Client: The target is a glutaredoxin domain-containing protein from Chloroflexota: MITVFTHPECEYSKMLIDDLEESGENFQNIDLLVDPEFWNSVENVCKGNRMTPLTVYEDGSHQVGYNGVASKF

The starting binder is a nanobody, numbered sequentially along its chain: EVQLVESGGGLVQPGGSLTLSCAASGFTLTKTFLAWYRQAPGKKRELVAGILHVPFISYADSVKGRFTISRDNAKNSVYLQMNSLRAEDTAVYYCAAVRYSKYRWDRKFYWGQGTLVTVSS

How does it sit?

Consultant: In CDR2, Phe56 lies against target Ser41, Val45, Leu54, Val56 and His62. CDR1's Phe33 touches target Ile30 and Phe38, while the CDR3 backbone pairs with the target strand at Phe27 and Asn29. All structures and binding changes here are computed, not measured.

Client: The first mutant has Ser101 to Arg and Lys102 to Ser, replacing the residues paired with that strand. Keep it or drop it?

Consultant: Drop it; predicted binding suffers greatly. No reliable pose emerges. The pairing may be disturbed, but neither replacement can be singled out.

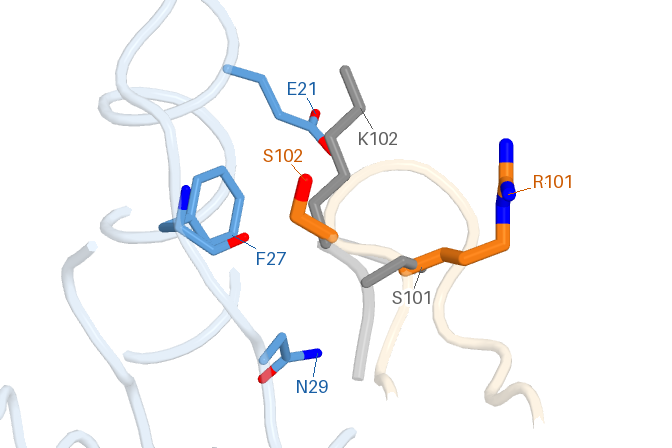
Ser101 to Arg and Lys102 to Ser, with old side chains gray, new ones orange, and target Glu21, Phe27 and Asn29 blue. Here and below, any dashes link polar atoms that lie close in one sampled model; the text goes by what most predictions agree on, which may be fewer bonds.

Client: Binder Tyr100 rests on target Gln28, Asn29 and Ile30. Does Tyr100 to Leu strengthen or weaken binding?

Consultant: It is predicted to weaken it. The placement becomes uncertain; perhaps leucine cannot cover the strand as a flat ring does.

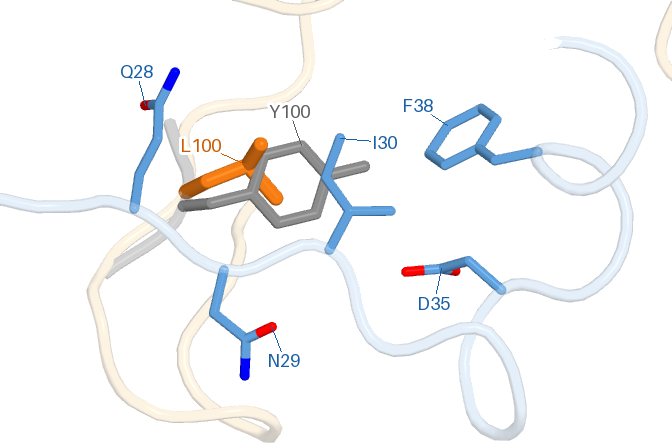
Tyr100 to Leu, with target Gln28, Asn29 and Ile30.

Client: Binder Phe56 occupies a largely hydrophobic patch, and Ser58 hydrogen-bonds to target Ser41. How do Phe56 to Tyr and Ser58 to Val affect complex formation?

Consultant: It is predicted to be strongly disfavoured, with no dependable pose. Burying a hydroxyl at 56 or losing one at 58 could be costly.

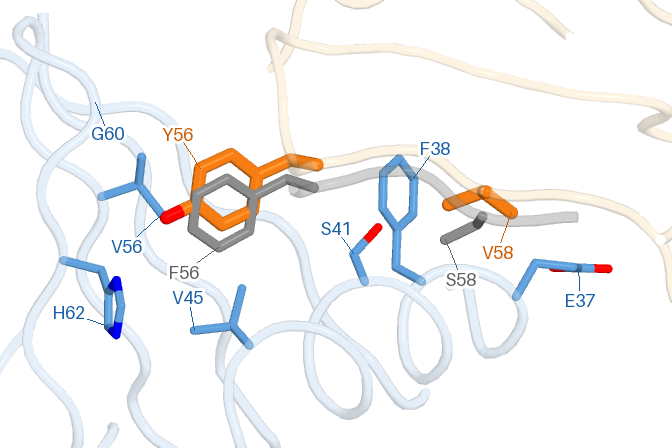
Phe56 to Tyr and Ser58 to Val, with target Phe38, Ser41 and Val45.

Client: Binder Trp105 touches target Val34. Does Trp105 to Gly retain, exceed or fall short of the starting design's binding?

Consultant: It exceeds it in the prediction, becoming the best design so far. Glycine only grazes target Asp31 and Val34, and binder Arg107 loses its Val34 contact. Contacts don't explain the gain; the loop may settle more easily.

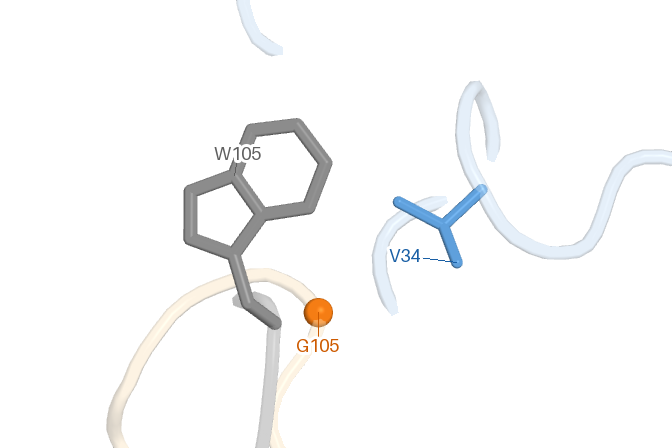
Trp105 to Gly, with target Val34.

Client: Binder Ile57 bonds through its backbone to target Ser41 and Asn44, as Ser101 does to target Asn29. What does adding Ile57 to Pro and Ser101 to Asp do?

Consultant: It sharply loosens the modelled interaction, leaving no trustworthy pose. Proline lacks a backbone NH and may distort CDR2, though the aspartate could contribute.

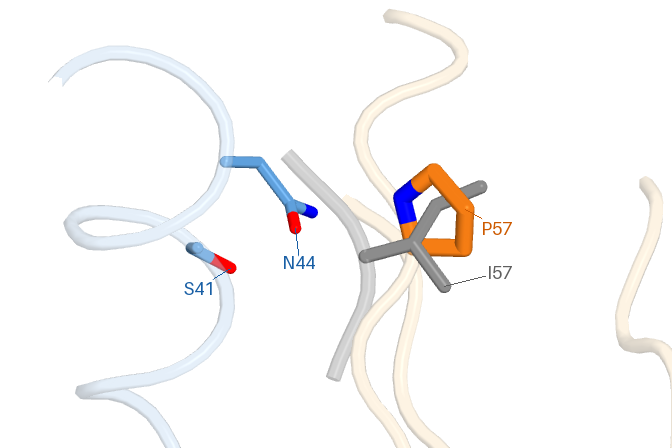
Ile57 to Pro, overlaid on the earlier design's pose, with target Ser41 and Asn44.

Client: Binder His53 touches target Gly60, while Arg104 meets target Pro8 and salt-bridges Asp31. Would you keep His53 to Arg with Arg104 to His?

Consultant: Keep both; predicted binding improves. Arg53 adds a hydrogen bond to the target's Glu58 backbone. His104 hydrogen-bonds to target Asp31 and touches Ile17 as well as Pro8. Either replacement could supply the gain.

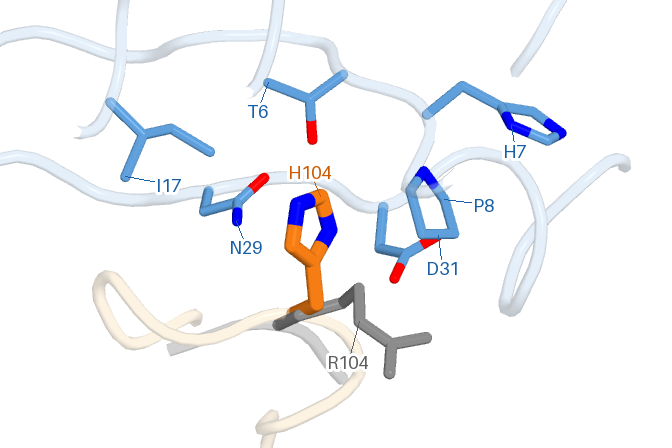
Arg104 to His, with target Pro8, Ile17 and Asp31.

Client: Binder Lys102 now salt-bridges target Glu21 and lies against Phe27. Is binding stronger or weaker with Lys102 to Ile?

Consultant: It is predicted to be weaker. Isoleucine touches both and keeps the backbone bond to target Asn29, so the missing charge probably matters.

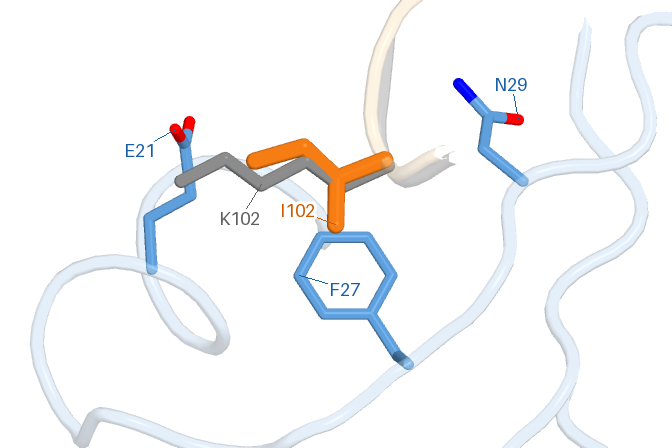
Lys102 to Ile, with target Glu21, Phe27 and Asn29.

Client: What happens to complex formation with Phe33 to Glu and Lys102 to His? They replace the ring against target Ile30 and Phe38, and that same lysine.

Consultant: It is predicted to be heavily disfavoured, and the pose is unresolved. A carboxylate probably suits that hydrophobic surface poorly, and mostly neutral histidine is an unlikely salt-bridge partner.

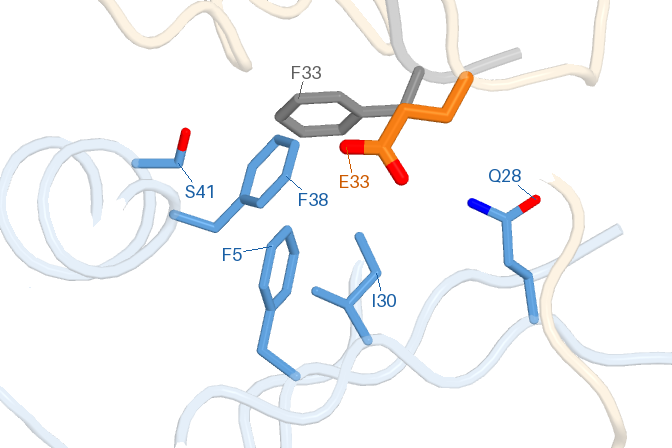
Phe33 to Glu, with target Phe5, Ile30 and Phe38.

Client: Binder Phe56 now also reaches target Phe5, and Ser58 bonds to target Phe38 and Ser41. Do Phe56 to Ile and Ser58 to Asn match the best design so far?

Consultant: Predicted binding falls far short. Without a credible pose, I can only suspect that the new shapes fit poorly.

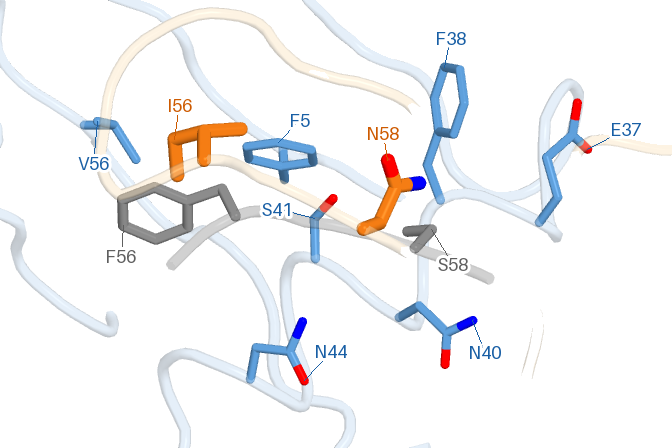
Phe56 to Ile and Ser58 to Asn, with target Phe5, Phe38 and Ser41.

Client: Binder Lys31 salt-bridges target Glu58, and Ile57's backbone holds target Ser41 and Asn44. What do Lys31 to Asn and Ile57 to Thr do to the interaction?

Consultant: They tighten it in the model, and both carry forward. Asn31 loses the bridge but touches target Met1. Thr57 keeps the backbone bonds and adds a side-chain hydrogen bond to target Asn44, which may help, although its effect isn't isolated.

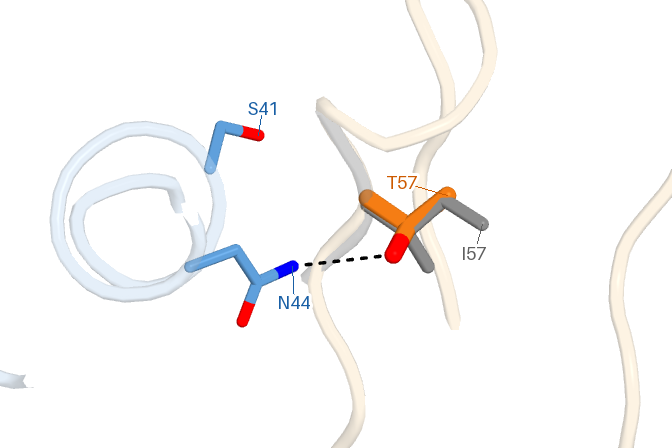
Ile57 to Thr, with target Ser41 and Asn44.

Client: Binder Leu52 covers target Thr3, Phe5 and Val56, while Arg53 contacts target Glu58 and Gly60. Keep or drop Leu52 to Ile with Arg53 to Thr?

Consultant: Drop it; computed binding suffers badly. Ile52 retains only target Phe5, and Thr53 has no lasting contact, suggesting poorer coverage of the target's sheet.

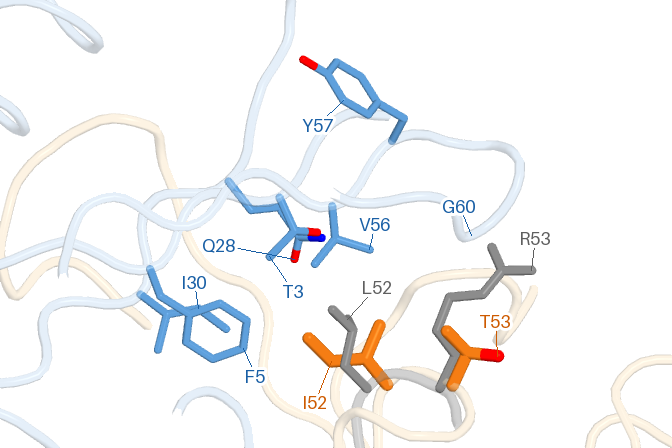
Leu52 to Ile and Arg53 to Thr, with target Thr3, Phe5 and Gly60.

Client: Binder Phe56 still occupies its patch, and Ser58 still bonds to target Ser41. On the updated design, do Phe56 to Ile and Ser58 to Asn strengthen or weaken binding?

Consultant: They are predicted to weaken it greatly. Ile56 touches target Phe5, Val45 and Val56 but misses Leu54 and His62. Asn58 bonds to the target's Glu37 backbone instead of Phe38 and Ser41. Both changes plausibly hurt.

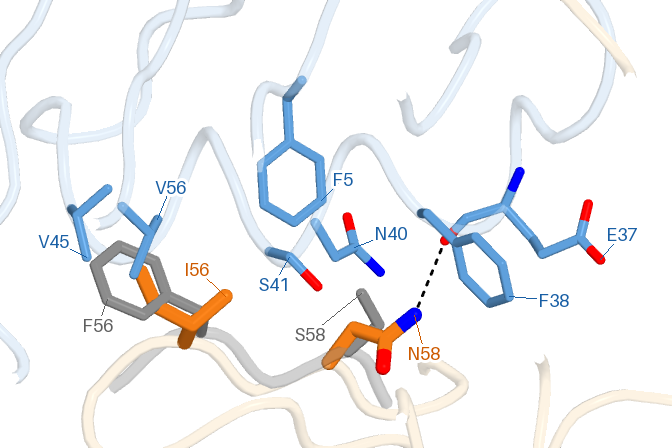
Phe56 to Ile and Ser58 to Asn, with target Phe5, Glu37 and Val45.

Client: Binder Phe33 now touches target Phe5, Ile30 and Phe38. How does complex formation respond to Phe33 to Pro, with Phe56 to Ile in the neighbouring patch?

Consultant: It is predicted to be strongly disfavoured. Pro33 touches only target Gln28, and Ile56 only target Phe5 and Val56. Removing both rings probably sacrifices too much hydrophobic packing.

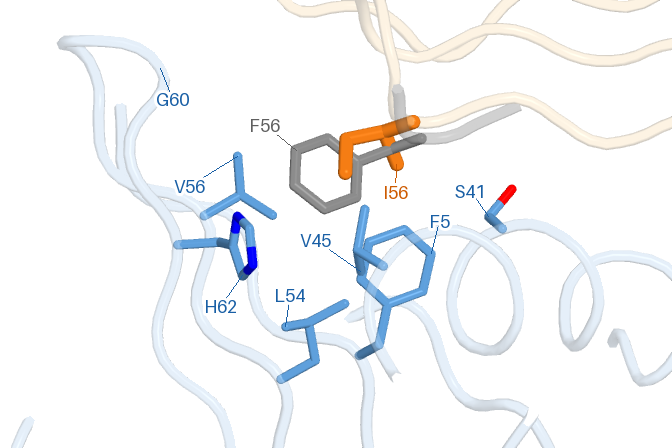
Phe56 to Ile, with target Phe5, Leu54 and Val56.

Client: Binder Leu52 sits on the target's sheet, and Arg107 salt-bridges target Asp35. Is binding retained with Leu52 to Glu and Arg107 to Lys?

Consultant: It is expected to fall far short, with no convincing pose. Lysine preserves the positive charge, so glutamate beside target Phe5 and Val56 is the likelier cause.

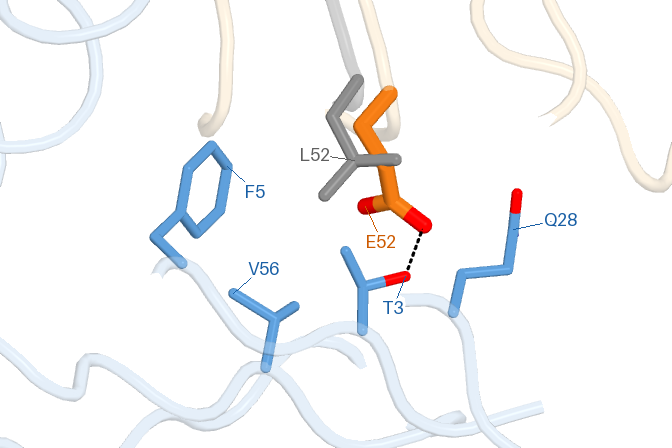
Leu52 to Glu, with target Thr3, Phe5 and Val56.

Client: Binder Arg53 bonds to target Glu58, and Tyr100 now bonds to target Asp35. What do Arg53 to Thr and Tyr100 to Phe do?

Consultant: Nothing notable; the predicted interaction holds, and the best design so far stays unchanged. Both bonds disappear, but Phe100 touches target Asn29, Ile30 and Phe38, so the ring may be what counts. This also hints that Ile52 was the problem when paired with Thr53.

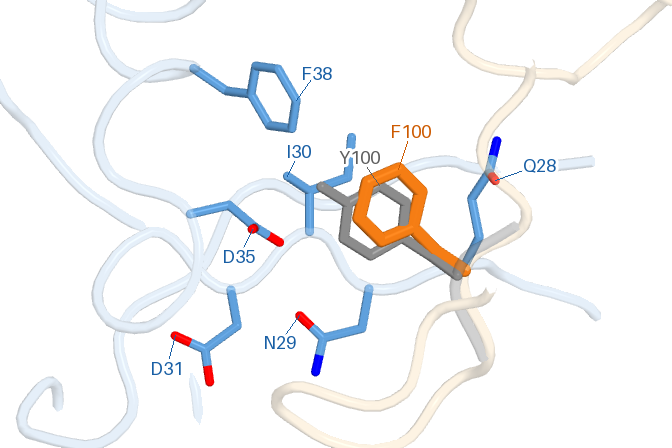
Tyr100 to Phe, with target Asn29, Ile30, Asp35 and Phe38.

Client: Would you keep Phe56 to Leu with Thr57 to Ala? They replace the ring in the hydrophobic patch and the hydroxyl bonded to target Asn44.

Consultant: Drop it; modelled binding suffers severely. Leu56 reaches only target Val45 and Val56, and Ala57 keeps just a backbone bond to target Asn44. Reduced packing and fewer hydrogen bonds could both contribute.

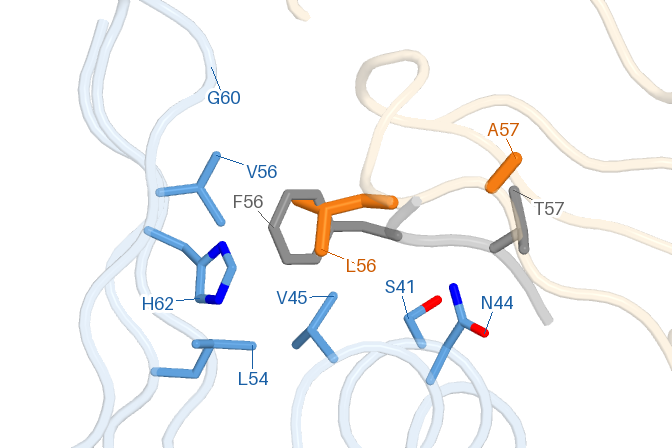
Phe56 to Leu and Thr57 to Ala, with target Asn44, Val45 and Val56.

Client: Binder Ser58 bonds to target Phe38 and Ser41, and Arg107 pairs with target Asp35. Do Ser58 to Met and Arg107 to His strengthen or weaken binding?

Consultant: They are predicted to weaken it greatly. Met58 touches target Glu37, Phe38 and Asn40 without serine's hydrogen bonds, and His107 trades the salt bridge for a hydrogen bond. Either loss could be responsible.

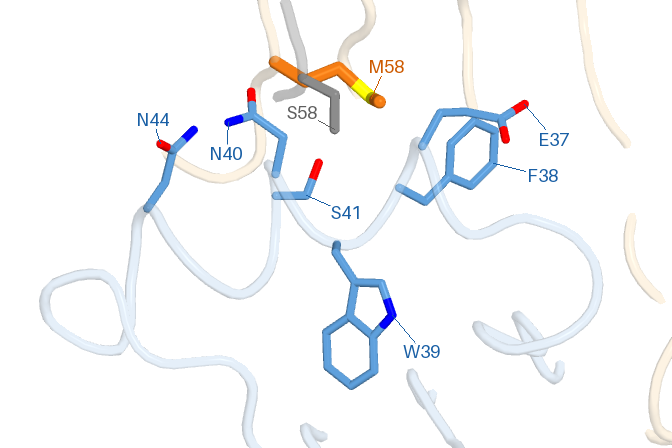
Ser58 to Met, with target Glu37, Phe38, Asn40 and Ser41.

Client: Which design is best overall?

Consultant: The one combining Lys31 to Asn, His53 to Arg, Ile57 to Thr, Arg104 to His and Trp105 to Gly. It has a confidently modelled interface and far better predicted binding than the start: EVQLVESGGGLVQPGGSLTLSCAASGFTLTNTFLAWYRQAPGKKRELVAGILRVPFTSYADSVKGRFTISRDNAKNSVYLQMNSLRAEDTAVYYCAAVRYSKYHGDRKFYWGQGTLVTVSS

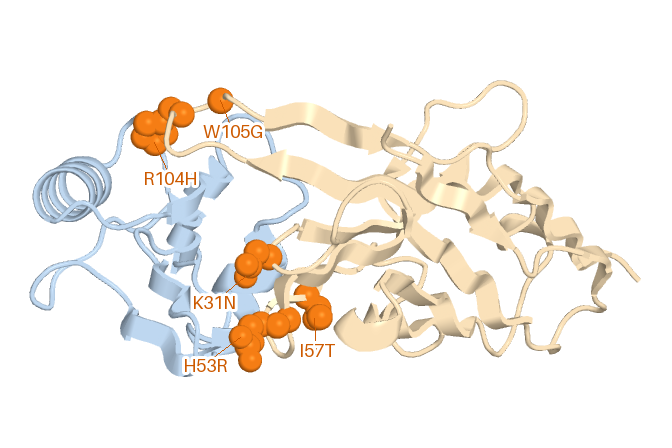
The final complex, with the target pale blue, the binder pale orange and side chains that differ from the start as orange spheres.

Client: What does this target want from a binder?

Consultant: The predictions favour a hydrophobic centre of binder Phe33, Leu52 and Phe56, with small hydroxyl-bearing residues at 57 and 58 bonding around target Ser41 and Asn44. In CDR3, they favour backbone pairing at 101, an aromatic ring at 100, a positive charge at 102 facing target Glu21, and glycine at 105. Binder His104 and Arg107 engage target Asp31 and Asp35, though their individual worth is uncertain.

They argue against acids at binder positions 33 and 52, proline at 33 or 57, larger residues at 58, and replacing Phe56, even conservatively. Those warnings all rest on paired replacements, so each is an inference.